The target is a DUF5069 domain-containing protein from Opitutae.

Target sequence: MARSQPIPGSTGAILRELPSAYVPHAATGLLHLPRFIAKAKYVKTHGALPPSYAKNYKRGMDGFLSLHLGVEPDAVERVVHGAESDAQIDAGLLALFPADLRVAEWNRWYVQRGLSGPGREFLTEALTNMGCADRLEDILTLPDLLEFDEGRLT

Starting minibinder sequence: DEKKFEKKVKKLLKKLKKYAKKWNKKNPGDLIVILDAIFVFMVYGDEDDDDDIPFLTYKEAREILRSQ

The predicted pose of the binder on its target:
């Protein structure tokens, strides 16, 4: 029997502009940061994110990365919106961020969301609501869920 | 406003620990368990403050972590 795939439209519109959850930011090595930057760029250009992404913008994983770095999510957005190039974004973010980014600590934590504890309960409910509870055996983490929801993982 | 914020943060912390008890009944305030619960509230939380898993803002999460 074919493995379950998300019910079309069950999680709302999909943004093709977002990079993979597994692509690190080139200048810092931080996972997730490319997705946060991409959403901020989208907001700069379009005024808002689709509803499927708006709830977690500067919240959720964006918010938690910001907590890790000790910076305001709004400050990250302001750097992106004030920049005219990726080089200016990177320079502005490095100036905003602490000297020690604790990249290994963040990346190690990030790739493990959903494996156990409260995060596992969230992943279980999310896959169940997508009609894909059978995929709990191979969609193991929240980054995996993002890849699955966005079609990079099937 | 400051006193109202502090009151809300205390209420949210109680809900976070209540949720976290599923995963560590002896130490629901363990930092790792609380961080996971904060993540769930920030991502999955309901806008209705009366829910068991209410939405958690960045400012509320930061204050909770600083108070621990």
């Amino acid at each position: 029997m074919a493995r379950s795939q998300p019910i079309p439209g069950s999680t709302g519109a999909i943004l093709r502009e977002l990079p993979s959850a597994y692509v690190p930011h080139a200048a810092t090595g931080l996972l997730h940061l490319p997705r946060f930057i991409a959403k901020a760029k989208y907001v700069k250009t379009h005024g808002a994110l689709p509803p499927s992404y708006a709830k977690n913008y500067k919240r959720g994983m964006d918010g938690f990365l910001s907590l890790h770095l000790g910076v305001e999510p709004d400050a990250v957005e302001r750097v992106v919106h004030g920049a005219e190039s990726d080089a200016q974004i990177d320079a502005g973010l490095l100036a905003l961020f602490p000297a020690d980014l604790r990249v290994a600590e963040w990346n190690r934590w990030y790739v493990q969301r959903g494996l156990s504890g409260p995060g596992r309960e969230f992943l279980t409910e999310a896959l169940t609501n997508m009609g894909c509870a059978d995929r709990l055996e191979d969609i193991l983490t929240l980054p995996d869920l993002l890849e699955f929801d966005e079609g990079r993982l099937t | 406003d400051e006193k109202k914020f502090e009151k809300k943060v205390k209420k949210l912390l109680k809900k976070l620990k209540k949720y976290a008890k599923k995963w560590n009944k002896k130490n629901p305030g363990d930092l790792i368990v609380i961080l996971d619960a904060i993540f769930v509230f920030m991502v999955y939380g309901d806008e209705d403050d009366d829910d068991d898993i209410p939405f958690l803002t960045y400012k509320e999460a930061r204050e909770i972590l600083r108070s621990q």

Every structure and outcome here came from computed predictions of the interface, not from measurements.

The first trial, F55Y, gave stronger predicted binding than the starting design. Phe55, in a binder loop, had rested against the target's Arg59. Tyrosine kept that packing and added a hydrogen bond to the arginine, which may have helped in this version of the loop. Elsewhere, binder Glu47 gained a salt bridge to Arg59 and binder Tyr44 reached the target's Gly119, while the binder's first helix lost contacts with the target's Glu121. This variant became the reference, the best design so far and the base for further mutations.

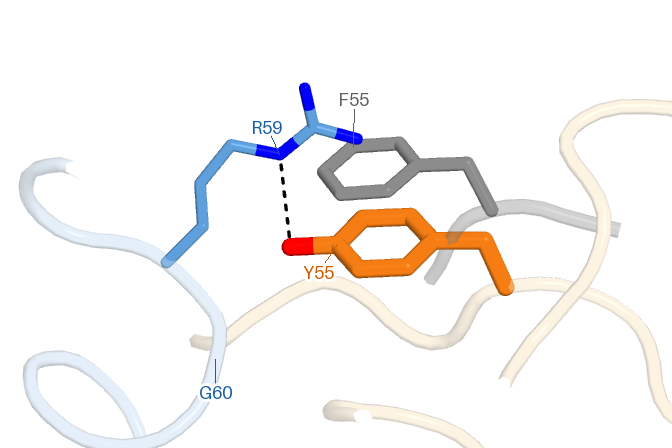
F55Y beside target Arg59 and Gly60, with the old side chain in gray, the new one in orange and target residues in blue. Dashes in these pictures mark polar contacts in a single prediction; a bond that most other predictions lack is treated as absent in the text.

Trial 2 made A61L, and predicted binding was far weaker. Ala61, on the binder's third helix, had sat against the target's Leu67, and with leucine there the binder could not be placed reliably. The larger side chain probably did not fit the space a methyl group had filled.

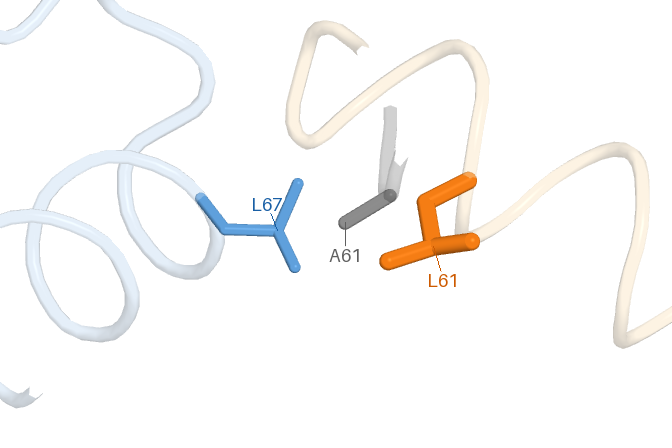
A61L and target Leu67, with the variant laid onto the reference pose.

In trial 3, V40W and Y58N together weakened predicted binding sharply. Val40, on the binder's second helix, had touched the target's Pro118. Tyr58, on the third, had packed against target Ser66, Leu67, Glu72 and Pro73 and hydrogen-bonded to the backbone of Val71. No dependable complex emerged. Crowding by tryptophan or loss of the tyrosine ring could each have been responsible.

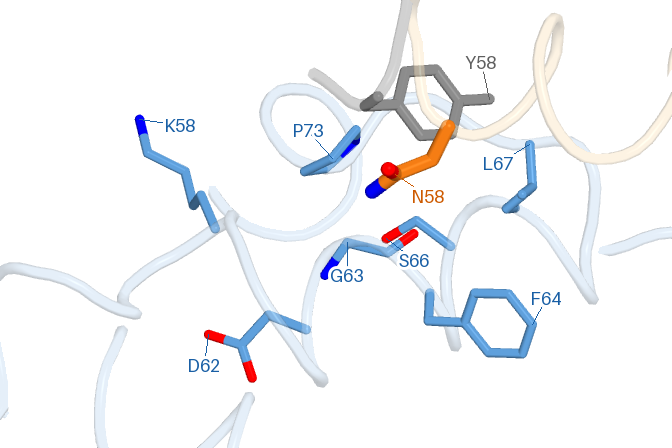
Y58N overlaid on the reference pose, among target Lys58, Asp62, Gly63, Phe64, Ser66, Leu67 and Pro73.

The I53E variant of trial 4 was predicted to bind much more weakly, with no clear position on the target. Ile53, in a binder loop, had made no lasting target contact, so the contacts did not explain this. Another negative charge just after a very acidic stretch may have disturbed the loop.

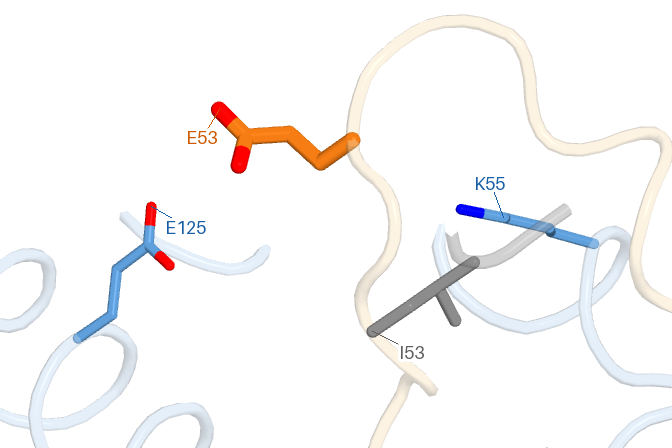
I53E overlaid on the reference pose, with target Lys55 and Glu125.

Trial 5 combined D36Q and M42T, and predicted binding fell steeply. On the binder's second helix, Asp36 had formed a salt bridge with the target's Arg113, and Met42 had lain over target Gly63 and Phe64. Glutamine lacks aspartate's charge and threonine lacks methionine's reach, but the modelled complex was uncertain and the two effects could not be separated.

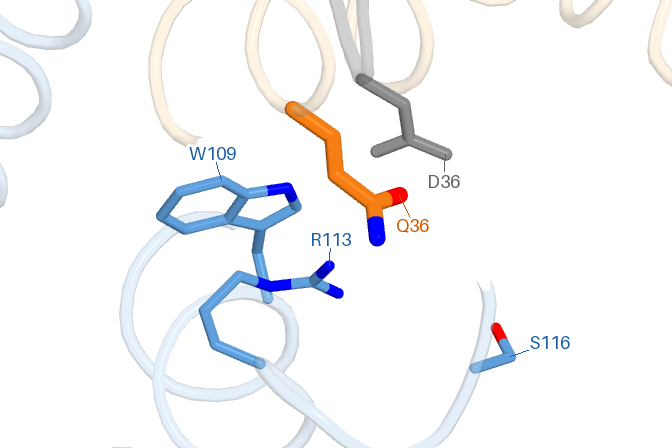
D36Q with target Trp109, Arg113 and Ser116.

With Y58L and L65I, the binder in trial 6 was predicted to bind far more weakly. Both of these third-helix positions had contacted the target's Leu67, and the variant found no convincing fit. Leucine cannot supply tyrosine's hydrogen bond to the backbone of target Val71, although isoleucine's different branching at position 65 may also have mattered.

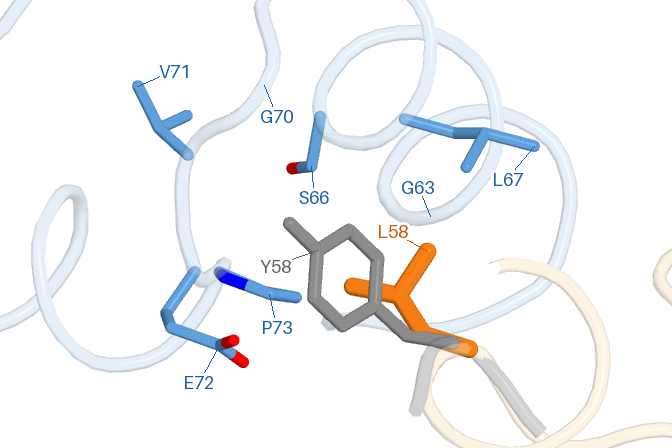
Y58L among target Gly63, Ser66, Leu67, Gly70, Val71, Glu72 and Pro73.

Trial 7 introduced E47P, which made predicted binding much weaker. Glu47, in a binder loop, had paired with the target's Arg59. Proline removes the charge and restricts the backbone, and without a trustworthy model of the complex it was unclear which mattered in this sequence.

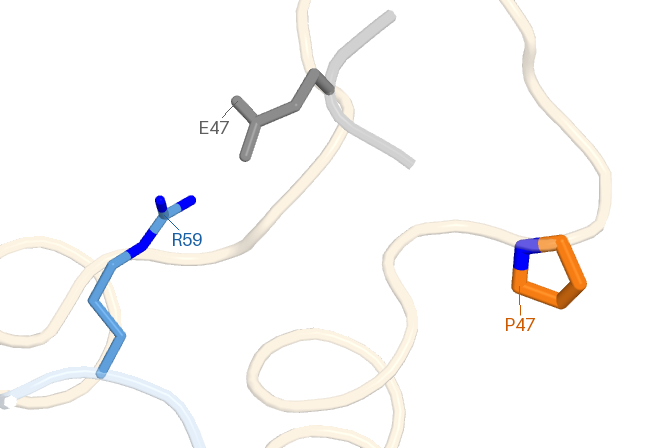
E47P and target Arg59, with the variant laid onto the reference pose.

V40K and L65M, paired in trial 8, left predicted binding far weaker. Binder Val40 and Leu65 had made nonpolar contacts with the target's Pro118 and Leu67, respectively, and the variant's placement was unresolved. A charged lysine plausibly suited the proline surface poorly, but the more flexible methionine could have contributed too.

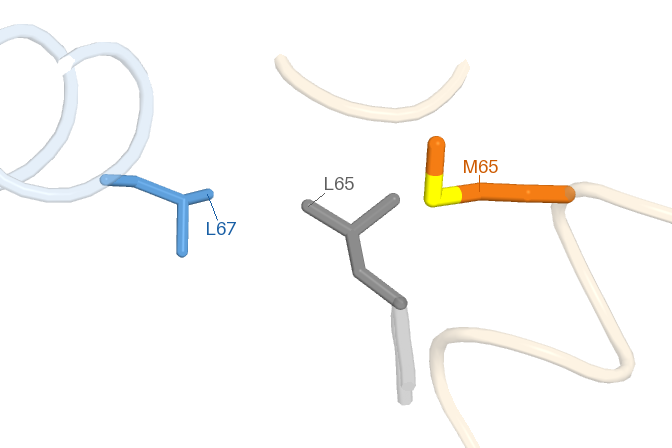
L65M overlaid on the reference pose, beside target Leu67.

Trial 9 tested D36P, and the variant was predicted to bind much more weakly. No reliable arrangement replaced the one in which binder Asp36 paired with target Arg113. Besides lacking a charge, proline cannot donate a backbone hydrogen bond, so it may have distorted the binder's second helix.

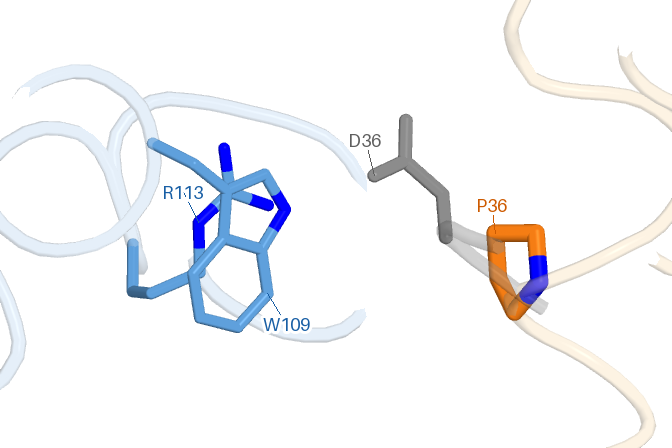
D36P overlaid on the reference pose, with target Trp109 and Arg113.

For Y58H, in trial 10, predicted binding was weaker. Histidine preserved much of the binder tyrosine's role, packing against target Leu67, Glu72 and Pro73 and hydrogen-bonding to the Val71 backbone, while trading contact with Ser66 for Gly63. Its smaller, more polar ring probably covered this patch less well. The reference still carried only F55Y.

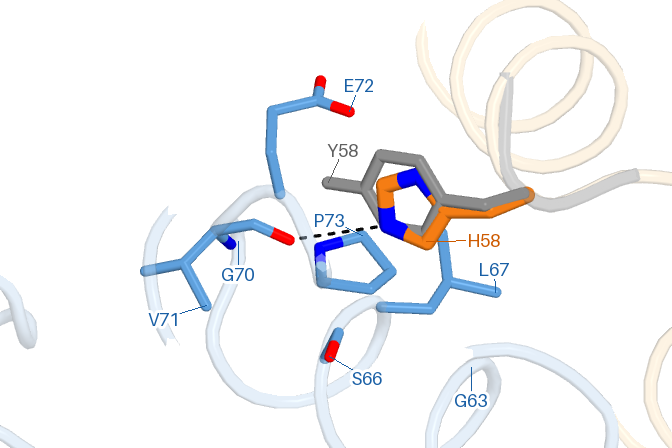
Y58H among target Gly63, Ser66, Leu67, Gly70, Val71, Glu72 and Pro73.

Trial 11 combined V33N and E47P, and the variant was predicted to bind far more tightly. In the binder's loops, Pro47 packed against target Lys55 in place of glutamate's salt bridge to Arg59, while position 33 made no consistent target contact before or after. Binder Trp23 regained contact with target Glu121, binder Asp30 hydrogen-bonded to the backbone of target Gly117, and binder Ile32 settled against target Pro118. Binder Ile38 lost its contact with target Phe64.

E47P alone had done badly, so V33N made the difference when proline was present, perhaps by reshaping the loop that holds Asp30 and Ile32. V33N was not tested by itself. Both mutations joined F55Y in the new reference.

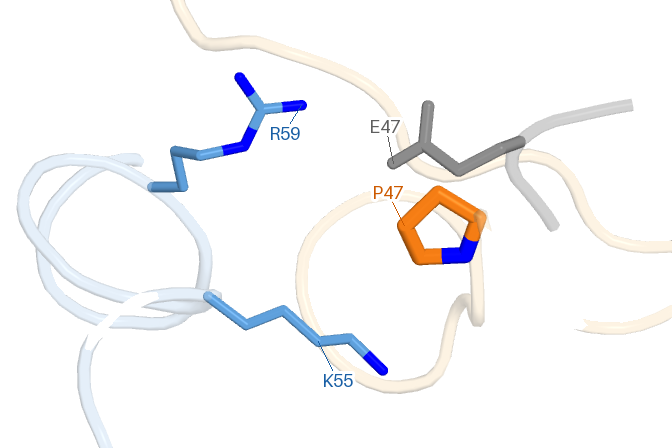
E47P with target Lys55 and Arg59.

N27H, in trial 12, left predicted binding about the same. Asn27, in a binder loop, had no persistent target contact, and histidine only grazed the target's Glu121. Binder Val40 picked up target Phe122 while binder Tyr44 lost target Leu142, changes that may have offset each other. The mutation was not kept.

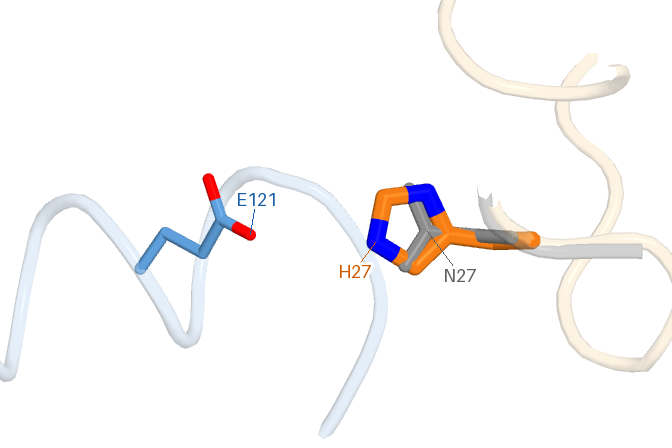
N27H beside target Glu121.

Trial 13 made T57Q, and predicted binding became far weaker. The binder's loop residue Thr57 had only brushed target Arg59, too slight a contact to explain why the variant had no well-defined placement. Threonine often caps the start of a helix, and it may have steadied the turn leading into binder Tyr58.

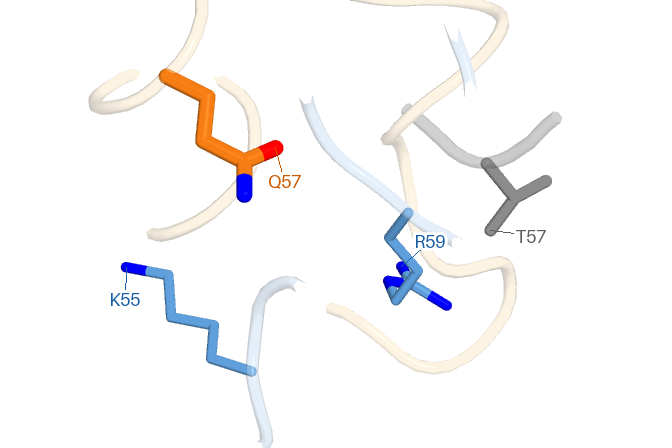
T57Q overlaid on the reference pose, with target Lys55 and Arg59.

The L31K and Y44F variant of trial 14 was predicted to bind about as tightly as the reference. Binder loop position 31 had no stable target contact as either residue. On the second helix, Phe44 packed against target Gly119, Phe122 and Leu142 just as tyrosine had, suggesting that the ring mattered more than its hydroxyl. Neither mutation was carried forward.

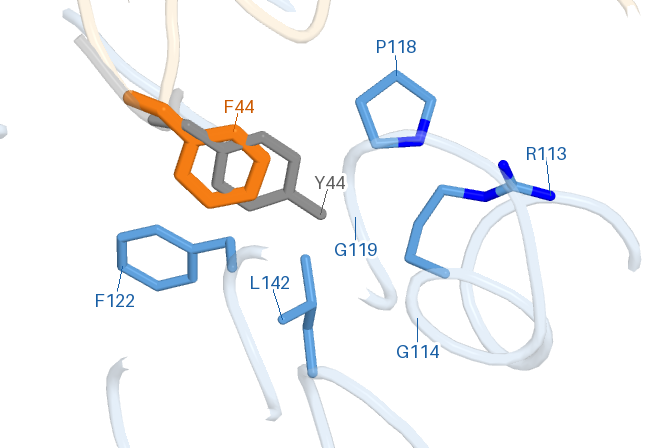
Y44F among target Arg113, Gly114, Pro118, Gly119, Phe122 and Leu142.

Trial 15 reversed the first mutation with Y55F, and predicted binding was essentially unchanged. Binder Tyr55 had packed against target Lys55 and Arg59. Phenylalanine kept the Lys55 contact and made a backbone hydrogen bond to Arg59, while binder Tyr44 lost touch with target Leu142. The hydroxyl's earlier advantage apparently depended on its surroundings, since Tyr55 no longer hydrogen-bonded to Arg59 in this reference. Tyrosine stayed.

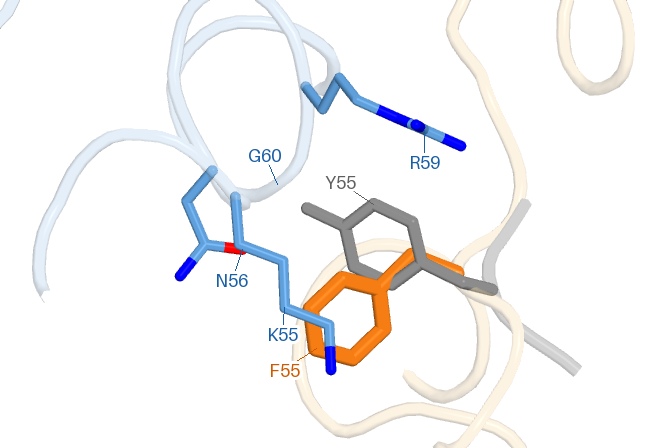
Y55F with target Lys55, Asn56, Arg59 and Gly60.

With Y55D, in trial 16, predicted binding was much weaker. Where the binder's tyrosine had lain against target Lys55 and Arg59, aspartate held no steady contact. The binder shifted, and its Tyr44 lost target Gly119. Despite their positive charges, the long lysine and arginine side chains seemed better served here by a broad ring than by a short acid.

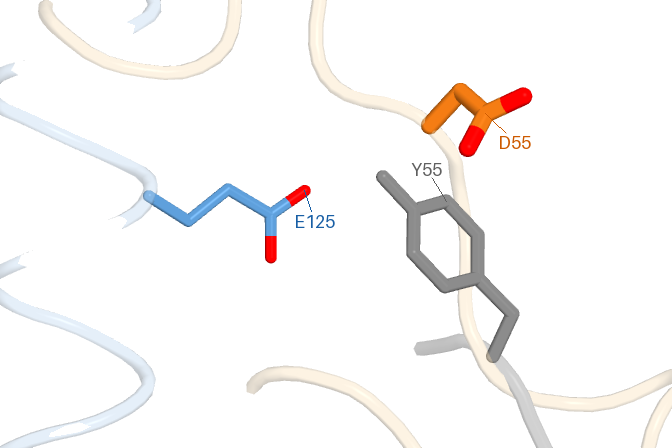
Y55D and target Glu125, with the old binder laid onto the new pose.

The best design overall came from trial 11. It carried V33N, E47P and F55Y, had a confidently modelled interface, and was predicted to bind far more tightly than the starting design.

Final sequence: DEKKFEKKVKKLLKKLKKYAKKWNKKNPGDLINILDAIFVFMVYGDPDDDDDIPYLTYKEAREILRSQ

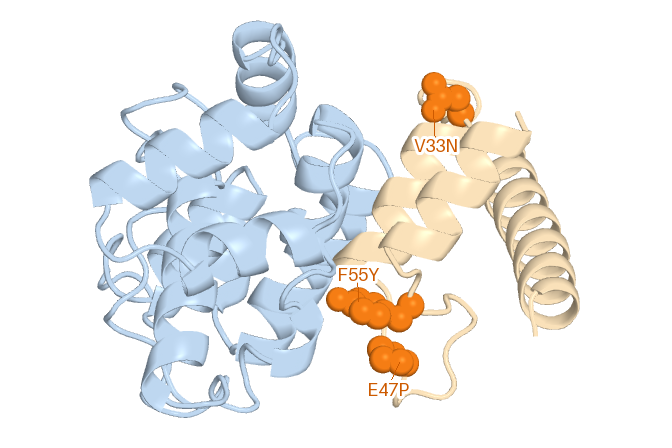
The final complex, with the target in pale blue, the binder in pale orange and the side chains that differ from the start as orange spheres.

For this target, the predictions favored a nonpolar face on the binder's second helix. Leu35, Phe39, Met42 and Val43 covered the target surface around Met61, Phe64 and Trp109, while Val40 and an aromatic ring at position 44 met target Pro118, Phe122 and Leu142. Binder Tyr19, Trp23, Asp30 and Ile32 gathered around target Gly117 and Pro118. On the third helix, the preferred arrangement was tyrosine at 58, hydrogen-bonded to the target's Val71 backbone, with a small Ala61 and a nonpolar Leu65 against target Leu67 and Arg62 paired with target Glu72.

In the binder's loops, the predictions favored an aromatic ring at 55 and, provided Asn33 came with it, proline at 47, with neighboring Asp46 pairing with target Lys55. They argued against bulk at binder position 61, acids at 53 or 55, proline at 36, glutamine at 57 and smaller substitutes for Tyr58. Even loop residues with little or no target contact could change predicted binding greatly.